The target was the response regulatory domain of the two-component response regulator ORR29 from rice (Oryza sativa subsp. japonica).

Target sequence: SAMVIDEDKCHADSTSYMLSAELNFSVTVFTSPIKALDFLQNHAEGVDLVLADVHMEEMNGFDFLKVARELHKSIQVIMMSTETTMYTMKRCVKLGAQFLVNKPLDAGTIKNLWQYVD

Starting minibinder sequence: MSEKSRERLDRIAERLREVLIKKMGVSEEAAERIAESLREGPEPEKREEWLRNSMFPLLAKLAKAAEGDEEIAELLEELFDFLEEN

Modelled complex:
């Protein structure tokens, strides 16, 4: 199963739809990273993949990534961003993100995600 | 790219190839292709795409391997520094 964390509900639902349609994942959507972390604390073994936005107001995506990986060292998190800067890439790499994808996501990008996750 | 930057890139690329083969289980053929991709670099207008699709996966693997290996950690930092400077 997969989790999608994005404060923009429309984008989150679009991502969820594509993951279900293209990769046949069971997807849980969160618009609150704090609620997503609470869910992970209780359900991590059932989550194969997490897609999280870098830019969130409640809790920025880097902090989300750091906490999620502290809760479960083996969790696979892919970060989503509207742009790729060296700062964003370096932070994601050093915090242990599996991959970084550009927003808006399209079906082609989603289809290829399986190559980067177990 | 200046002559000095080209020389630096060539040294980084060769160190990367060796580390991939000797410490990370990458085949000689695949390691050479990765090193050549780094030497060539992207078209300027495709730099973001190249960073995401080509460099991120490589850097992520190096970062995991660096946790127990100072040589890999040094290579990773040189790669970041070079990429930041272009």
């Amino acid at each position: 199963s997969a989790m999608v964390i994005d404060e923009d509900k429309c984008h989150a639902d679009s991502t969820s739809y594509m993951l279900s349609a293209e990769l046949n994942f069971s997807v849980t959507v969160f618009t609150s990273p704090i609620k997503a972390l609470d869910f992970l604390q209780n359900h991590a073994e059932g989550v194969d993949l997490v897609l999280a936005d870098v830019h969130m107001e409640e809790m920025n995506g880097f902090d989300f990534l750091k906490v999620a990986r502290e809760l479960h060292k083996s969790i696979q998190v892919i970060m989503m961003s509207t742009e790729t800067t060296m700062y964003t890439m370096k932070r994601c790499v050093k915090l242990g993100a599996q991959f970084l994808v550009n927003k808006p996501l399209d079906a082609g990008t989603i289809k290829n995600l399986w190559q980067y996750v177990d | 790219m200046s002559e000095k930057s080209r020389e630096r890139l060539d040294r980084i690329a060769e160190r990367l190839r060796e580390v991939l083969i000797k410490k990370m289980g990458v085949s000689e053929e695949a390691a050479e292709r990765i090193a050549e991709s780094l030497r060539e670099g992207p078209e300027p207008e495709k730099r973001e795409e190249w960073l995401r699709n080509s460099m991120f996966p490589l850097l992520a693997k190096l970062a995991k391997a660096a946790e127990g290996d100072e040589e890999i950690a040094e290579l990773l930092e040189e790669l970041f520094d070079f990429l930041e400077e272009n």

Every structure and binding effect described here was predicted by computation, not measured.

Benchmarked against the starting binder, the Phe80→Trp mutant ranked lower for predicted binding. On helix 4, Phe80 had rested against target Lys90, Val93 and Lys94. The larger ring reached target Met86 and Met89 but left Lys94, which also lost its salt bridge to binder Glu77, while binder Leu59 parted from Met89. The extra bulk probably disturbed these neighbors, and the change was discarded.

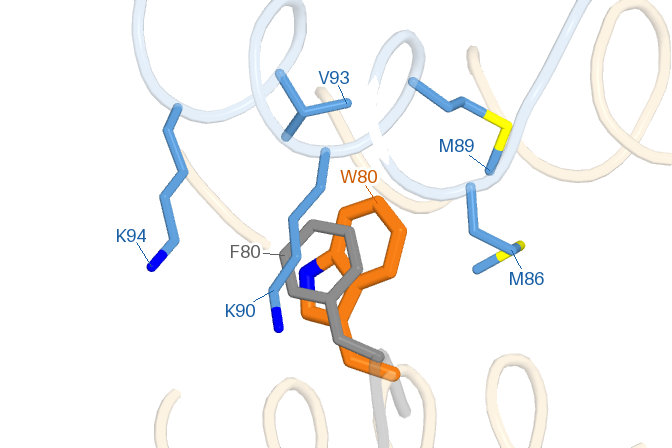
Phe80→Trp, with the old side chain gray, the new one orange, and target Met86, Met89, Lys90, Val93 and Lys94 blue. Here and below, any dashes link polar atoms that lie close in one sampled model; the description keeps to bonds found in a majority of the models.

The mutant combining Pro57→Leu and Ala60→Asn, both on helix 3, greatly underperformed the parent sequence in modelled binding. Leu57 kept proline's contact with target Phe99 and added Tyr116, while Asn60, like alanine, only grazed the target. The contacts did not explain so large a decline.

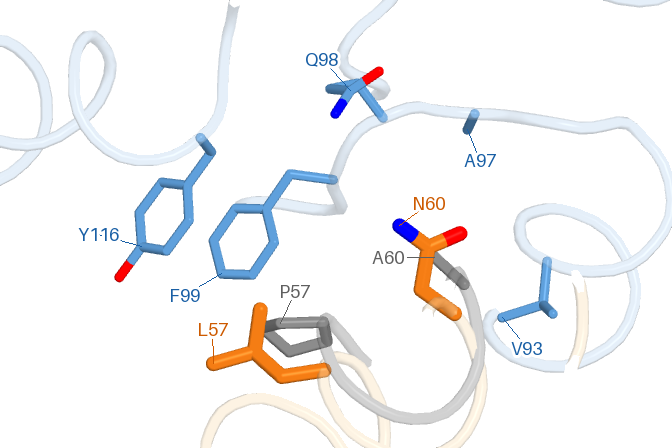
Pro57→Leu and Ala60→Asn beside target Val93, Ala97, Gln98, Phe99 and Tyr116.

Ala60→Leu with Lys64→Arg appeared to compromise predicted binding. Leu60 settled against target Val93 and Phe99, and Arg64 brushed target Gln98. Earlier in helix 3, however, binder Glu48 lost target Thr84, and binder Arg52 lost target Val101 and Asn102. Added bulk at one part of the helix may have lifted another away.

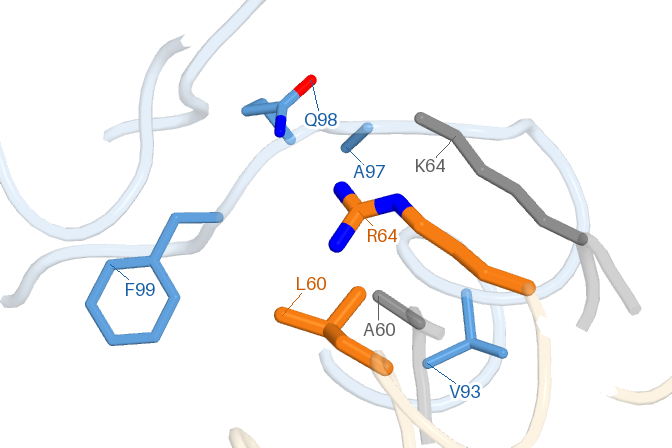
Ala60→Leu and Lys64→Arg near target Val93, Ala97, Gln98 and Phe99.

Next came Glu48→Gln with Ala63→Asn, and computed binding improved. Glu48 had simply touched target Thr84, whereas Gln48 hydrogen-bonded to its backbone and also met target Glu83, plausibly because charge repulsion was gone. Asn63 hydrogen-bonded to the backbone of target Val93, which alanine had scarcely reached, and binder Leu51 gained contact with Thr84. Either helix 3 amide could have been responsible, and both entered the parent sequence.

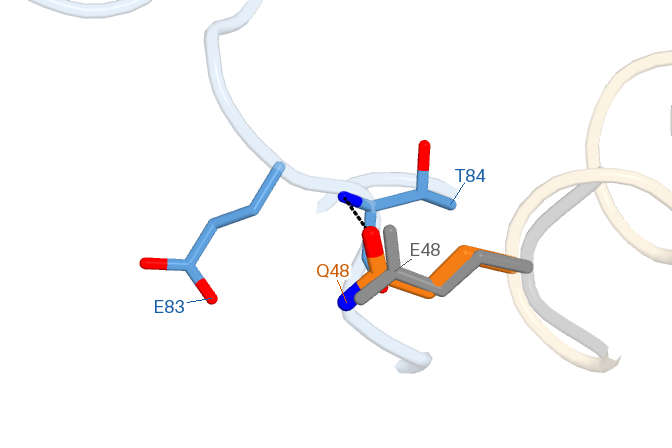
Glu48→Gln beside target Glu83 and Thr84.

The Leu83→Phe change was roughly neutral with respect to predicted affinity. Both side chains lay against target Met86 from helix 4, but binder Gln48, Leu51 and Arg52 lost interactions with target Glu83 or Thr84. The ring found no new partner, and the parent sequence kept leucine.

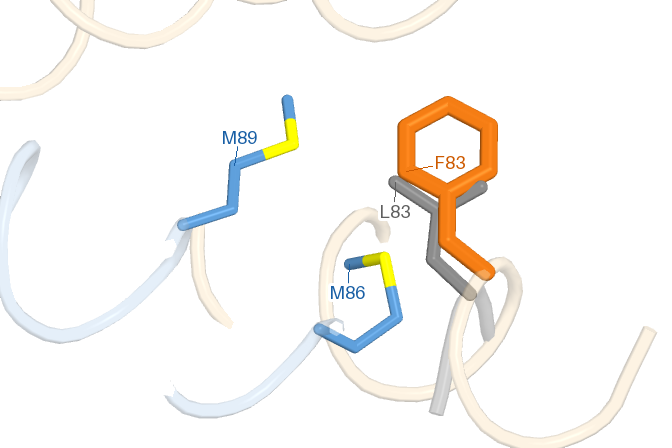
Leu83→Phe with target Met86 and Met89.

In terms of predicted binding, Gln48→His with Leu59→Asn made the binder far inferior to the parent sequence. The mutant could not be placed reliably on the target, so its contacts were unknown. It had given up the glutamine that bonded to target Thr84 and made polar the residue facing target Met89 and Val93, and either could have been costly.

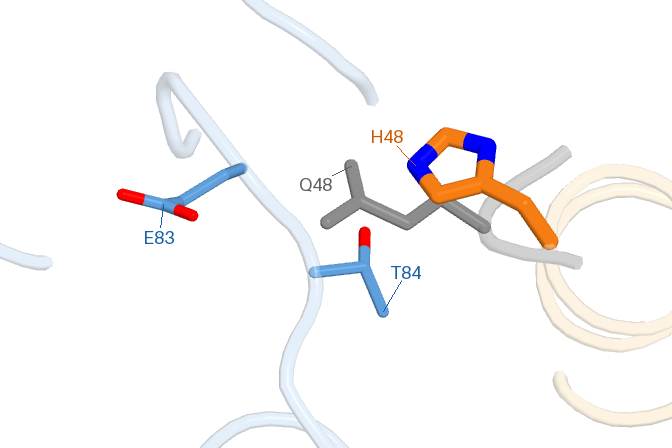
Gln48→His laid onto the parent sequence's pose, near target Glu83 and Thr84.

Compared with the parent sequence, the mutant carrying Leu59→His, Asn63→Gln and Phe80→Leu ranked far lower for computed binding. Again no trustworthy arrangement emerged. All three original residues had touched target Val93, so altering them together may have dismantled the cover over that hydrophobic side chain.

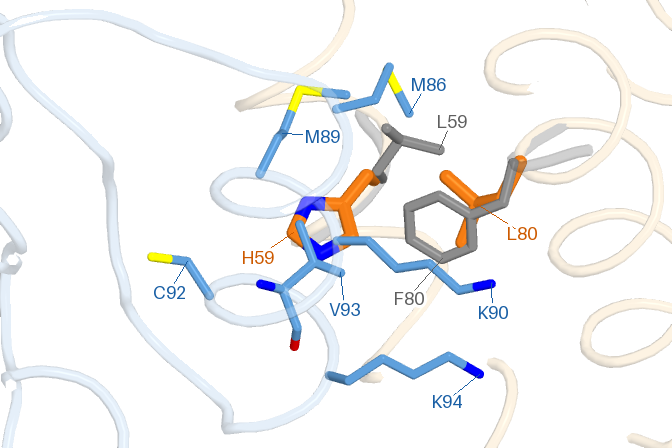
Phe80→Leu and Leu59→His overlaid on the parent sequence's pose, with target residues including Met89, Lys90, Val93 and Lys94.

With Leu59→Val and Phe80→Leu, modelled binding fell far short of the parent sequence. Val59 retained target Met89 but no longer reached Val93, and Leu80 retained target Lys90 and Val93 but lost Lys94. Binder Asp81 gained a salt bridge to Lys90, which apparently could not compensate for shrinking two hydrophobic side chains at once.

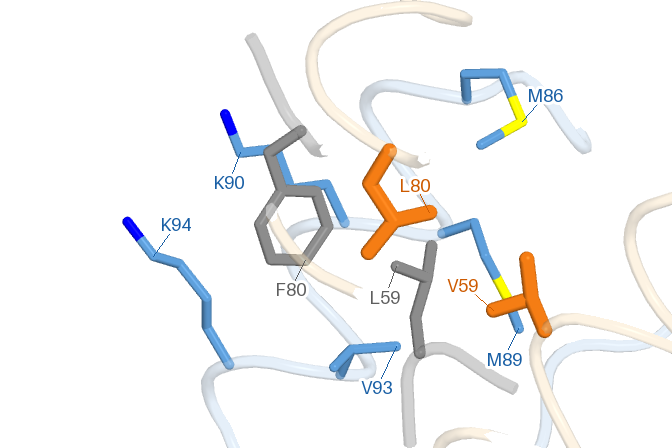
Phe80→Leu and Leu59→Val with target Met86, Met89, Lys90, Val93 and Lys94.

Together, Asn63→Asp, Phe80→Ile and Glu84→Asp appeared to compromise predicted binding severely. Asp63 exchanged the backbone hydrogen bond to target Val93 for a salt bridge to Lys94, as a carboxylate cannot donate hydrogen bonds the way an amide does. Ile80 held only target Lys90, and the shorter Asp84 lost glutamate's salt bridge to that lysine. Any of these losses could have contributed.

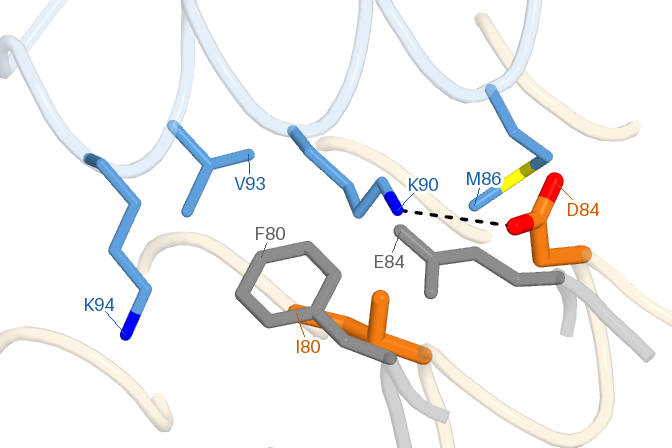
Phe80→Ile and Glu84→Asp beside target Met86, Lys90, Val93 and Lys94.

When Asn63→Tyr was paired with Glu77→Leu, computed binding worsened greatly. Tyr63 leaned on target Val93 and Lys94 without the backbone hydrogen bond, and Leu77 could not replace the salt bridge to Lys94. Binder Pro57 also left target Phe99, and binder Leu59 left target Met89 and Val93, suggesting that helix 3 had been wedged outward.

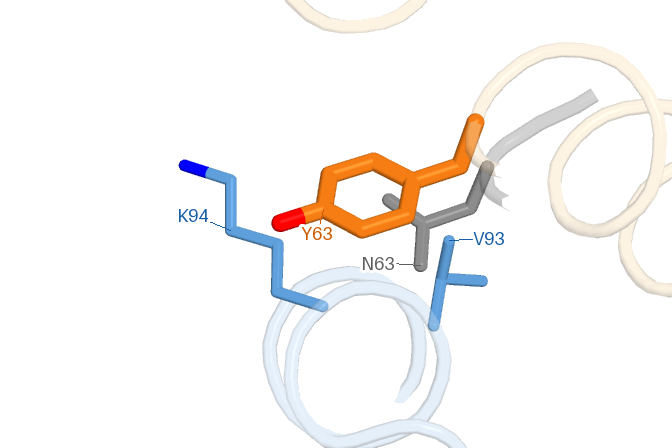
Asn63→Tyr next to target Val93 and Lys94.

The Leu51→Gly change reduced predicted affinity. Leucine had nestled among target Thr84, Met86 and Met89, whereas glycine made no lasting contact, and binder Gln48 lost its hold on target Glu83 and Thr84. Removing the side chain probably left a gap, and glycine's flexibility may also have loosened helix 3.

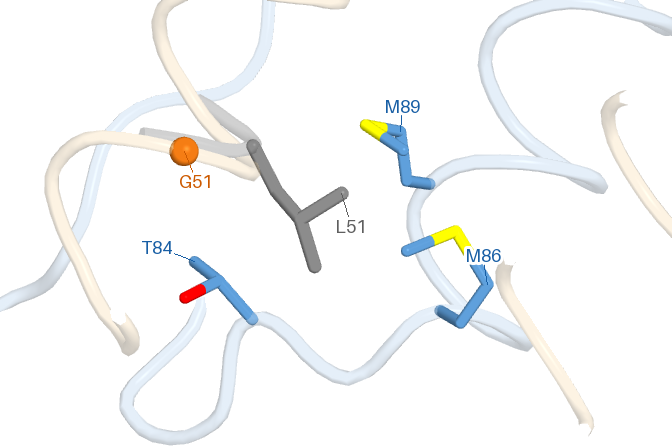
Leu51→Gly with target Thr84, Met86 and Met89.

In modelled binding, Arg33→Glu, Asn53→Ile and Phe80→Leu made the binder superior to the parent sequence. Position 33, on helix 2, had no stable target contact before or after, and position 53 still only skimmed target Phe99 and Tyr116. Leu80 kept target Lys90 and Lys94 but gave up Val93. The contacts did not account for the gain, and no single change could be credited. All three were carried forward.

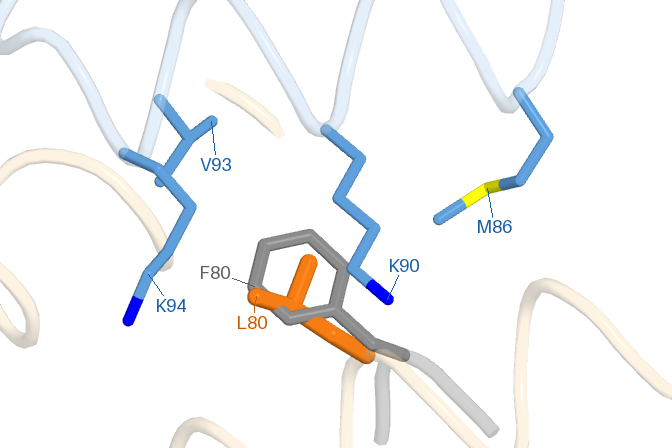
Phe80→Leu near target Met86, Lys90, Val93 and Lys94.

Set against this new parent sequence, the mutant with Phe56→Trp and Leu80→Ile ranked far lower for predicted binding, and its position on the target was uncertain. Phe56, on helix 3, had occupied a largely hydrophobic site formed by target Met89, Cys92, Val93 and Ala97 through Leu100. Tryptophan may have been too large for it, although the β-branched Ile80 could also have fitted poorly against target Lys90 and Lys94.

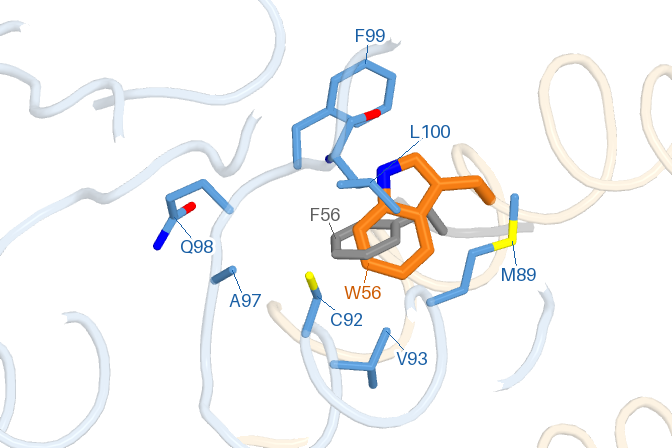
Phe56→Trp laid onto the parent sequence's pose, among target Met89, Cys92, Val93 and Ala97 through Leu100.

Made again in this background, the Leu83→Phe mutant outperformed the parent sequence in computed binding. Position 83 still touched only target Met86, but binder Arg52 gained contact with target Thr84 and a hydrogen bond to the backbone of target Leu100, while binder Leu59 left target Met89. Since the same change had earlier been neutral, its benefit probably depended on how the surrounding residues seated the binder. Phe83 was retained.

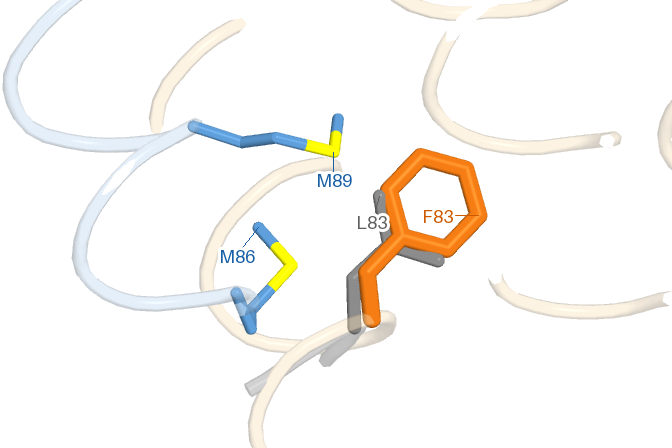
Leu83→Phe beside target Met86 and Met89.

Arg52→Gln, Glu77→Ile and Asp81→Ser appeared to weaken predicted binding sharply. Gln52 preserved the backbone hydrogen bond to target Leu100 and added one to Asn102. On helix 4, however, Ile77 forfeited the salt bridge to target Lys94, and Ser81 lost a glancing contact with target Lys90. A salt bridge between binder Lys64 and target Asp118 also disappeared. Poorer charge pairing was a plausible cause, though the changes were not separated.

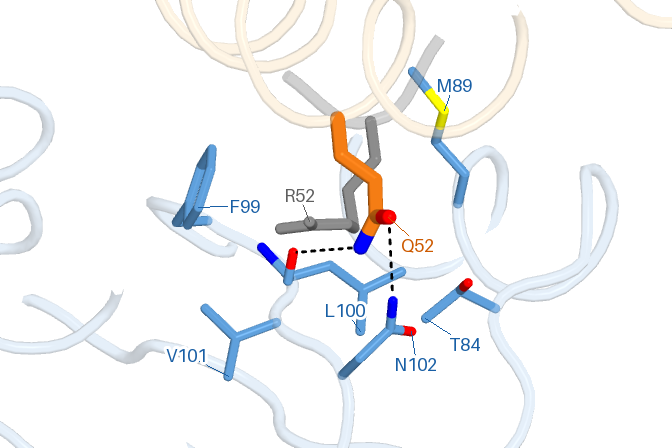
Arg52→Gln with target residues including Thr84, Leu100, Val101 and Asn102.

When Leu51→Gly was repeated on the current parent sequence, modelled binding worsened greatly. Glycine hardly reached target Met89, which leucine had covered. Binder Arg52 abandoned target Leu100 and bonded to the backbone of target Thr84 instead. As before, removing the leucine seemed to unsettle neighboring polar interactions.

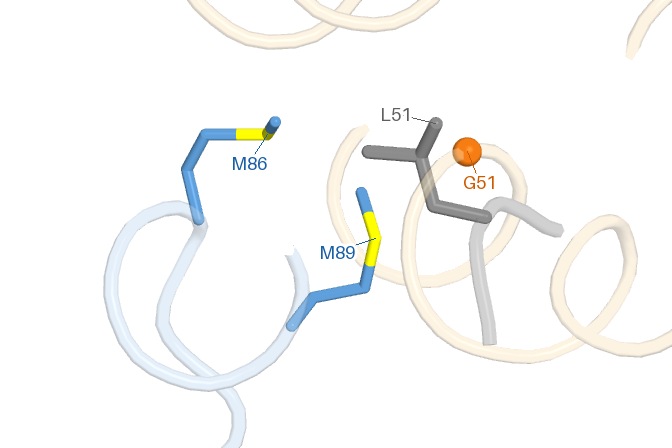
Leu51→Gly near target Met86 and Met89.

The best design thus carried Arg33→Glu, Glu48→Gln, Asn53→Ile, Ala63→Asn, Phe80→Leu and Leu83→Phe. It ranked far above the starting binder for predicted binding, and its interface was modelled with confidence.

Final sequence: MSEKSRERLDRIAERLREVLIKKMGVSEEAAEEIAESLREGPEPEKRQEWLRISMFPLLAKLNKAAEGDEEIAELLEELLDFFEEN

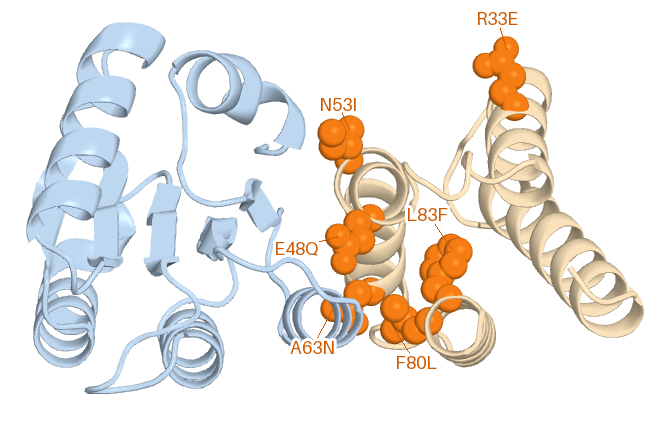
The final complex, with the target pale blue, the binder pale orange and side chains differing from the start as orange spheres.

The predictions favored a hydrophobic center on binder helix 3, with Phe56 in the site around target Cys92, Leu51 on target Met89, Pro57 on target Phe99 and Leu59 on target Val93. Around it they favored side chains able to hydrogen-bond to the target backbone, as Arg52 did at Leu100 and Asn63 at Val93. Helix 4 supplied hydrophobic residues at 80 and 83, against the target's lysines and Met86, though the preferred size depended on context. Complementary charges completed the interface, with binder Glu77, Glu84 and Lys64 facing target Lys94, Lys90 and Asp118, respectively.

The predictions disfavored glycine at binder position 51 and tryptophan at 80, each tested alone. Less certainly, because these changes came in combinations, they disfavored enlarging Phe56 or Ala60, replacing Pro57 or Asn63, making Leu59 smaller or polar, placing isoleucine at 80, and removing or shortening the acidic side chains of helix 4.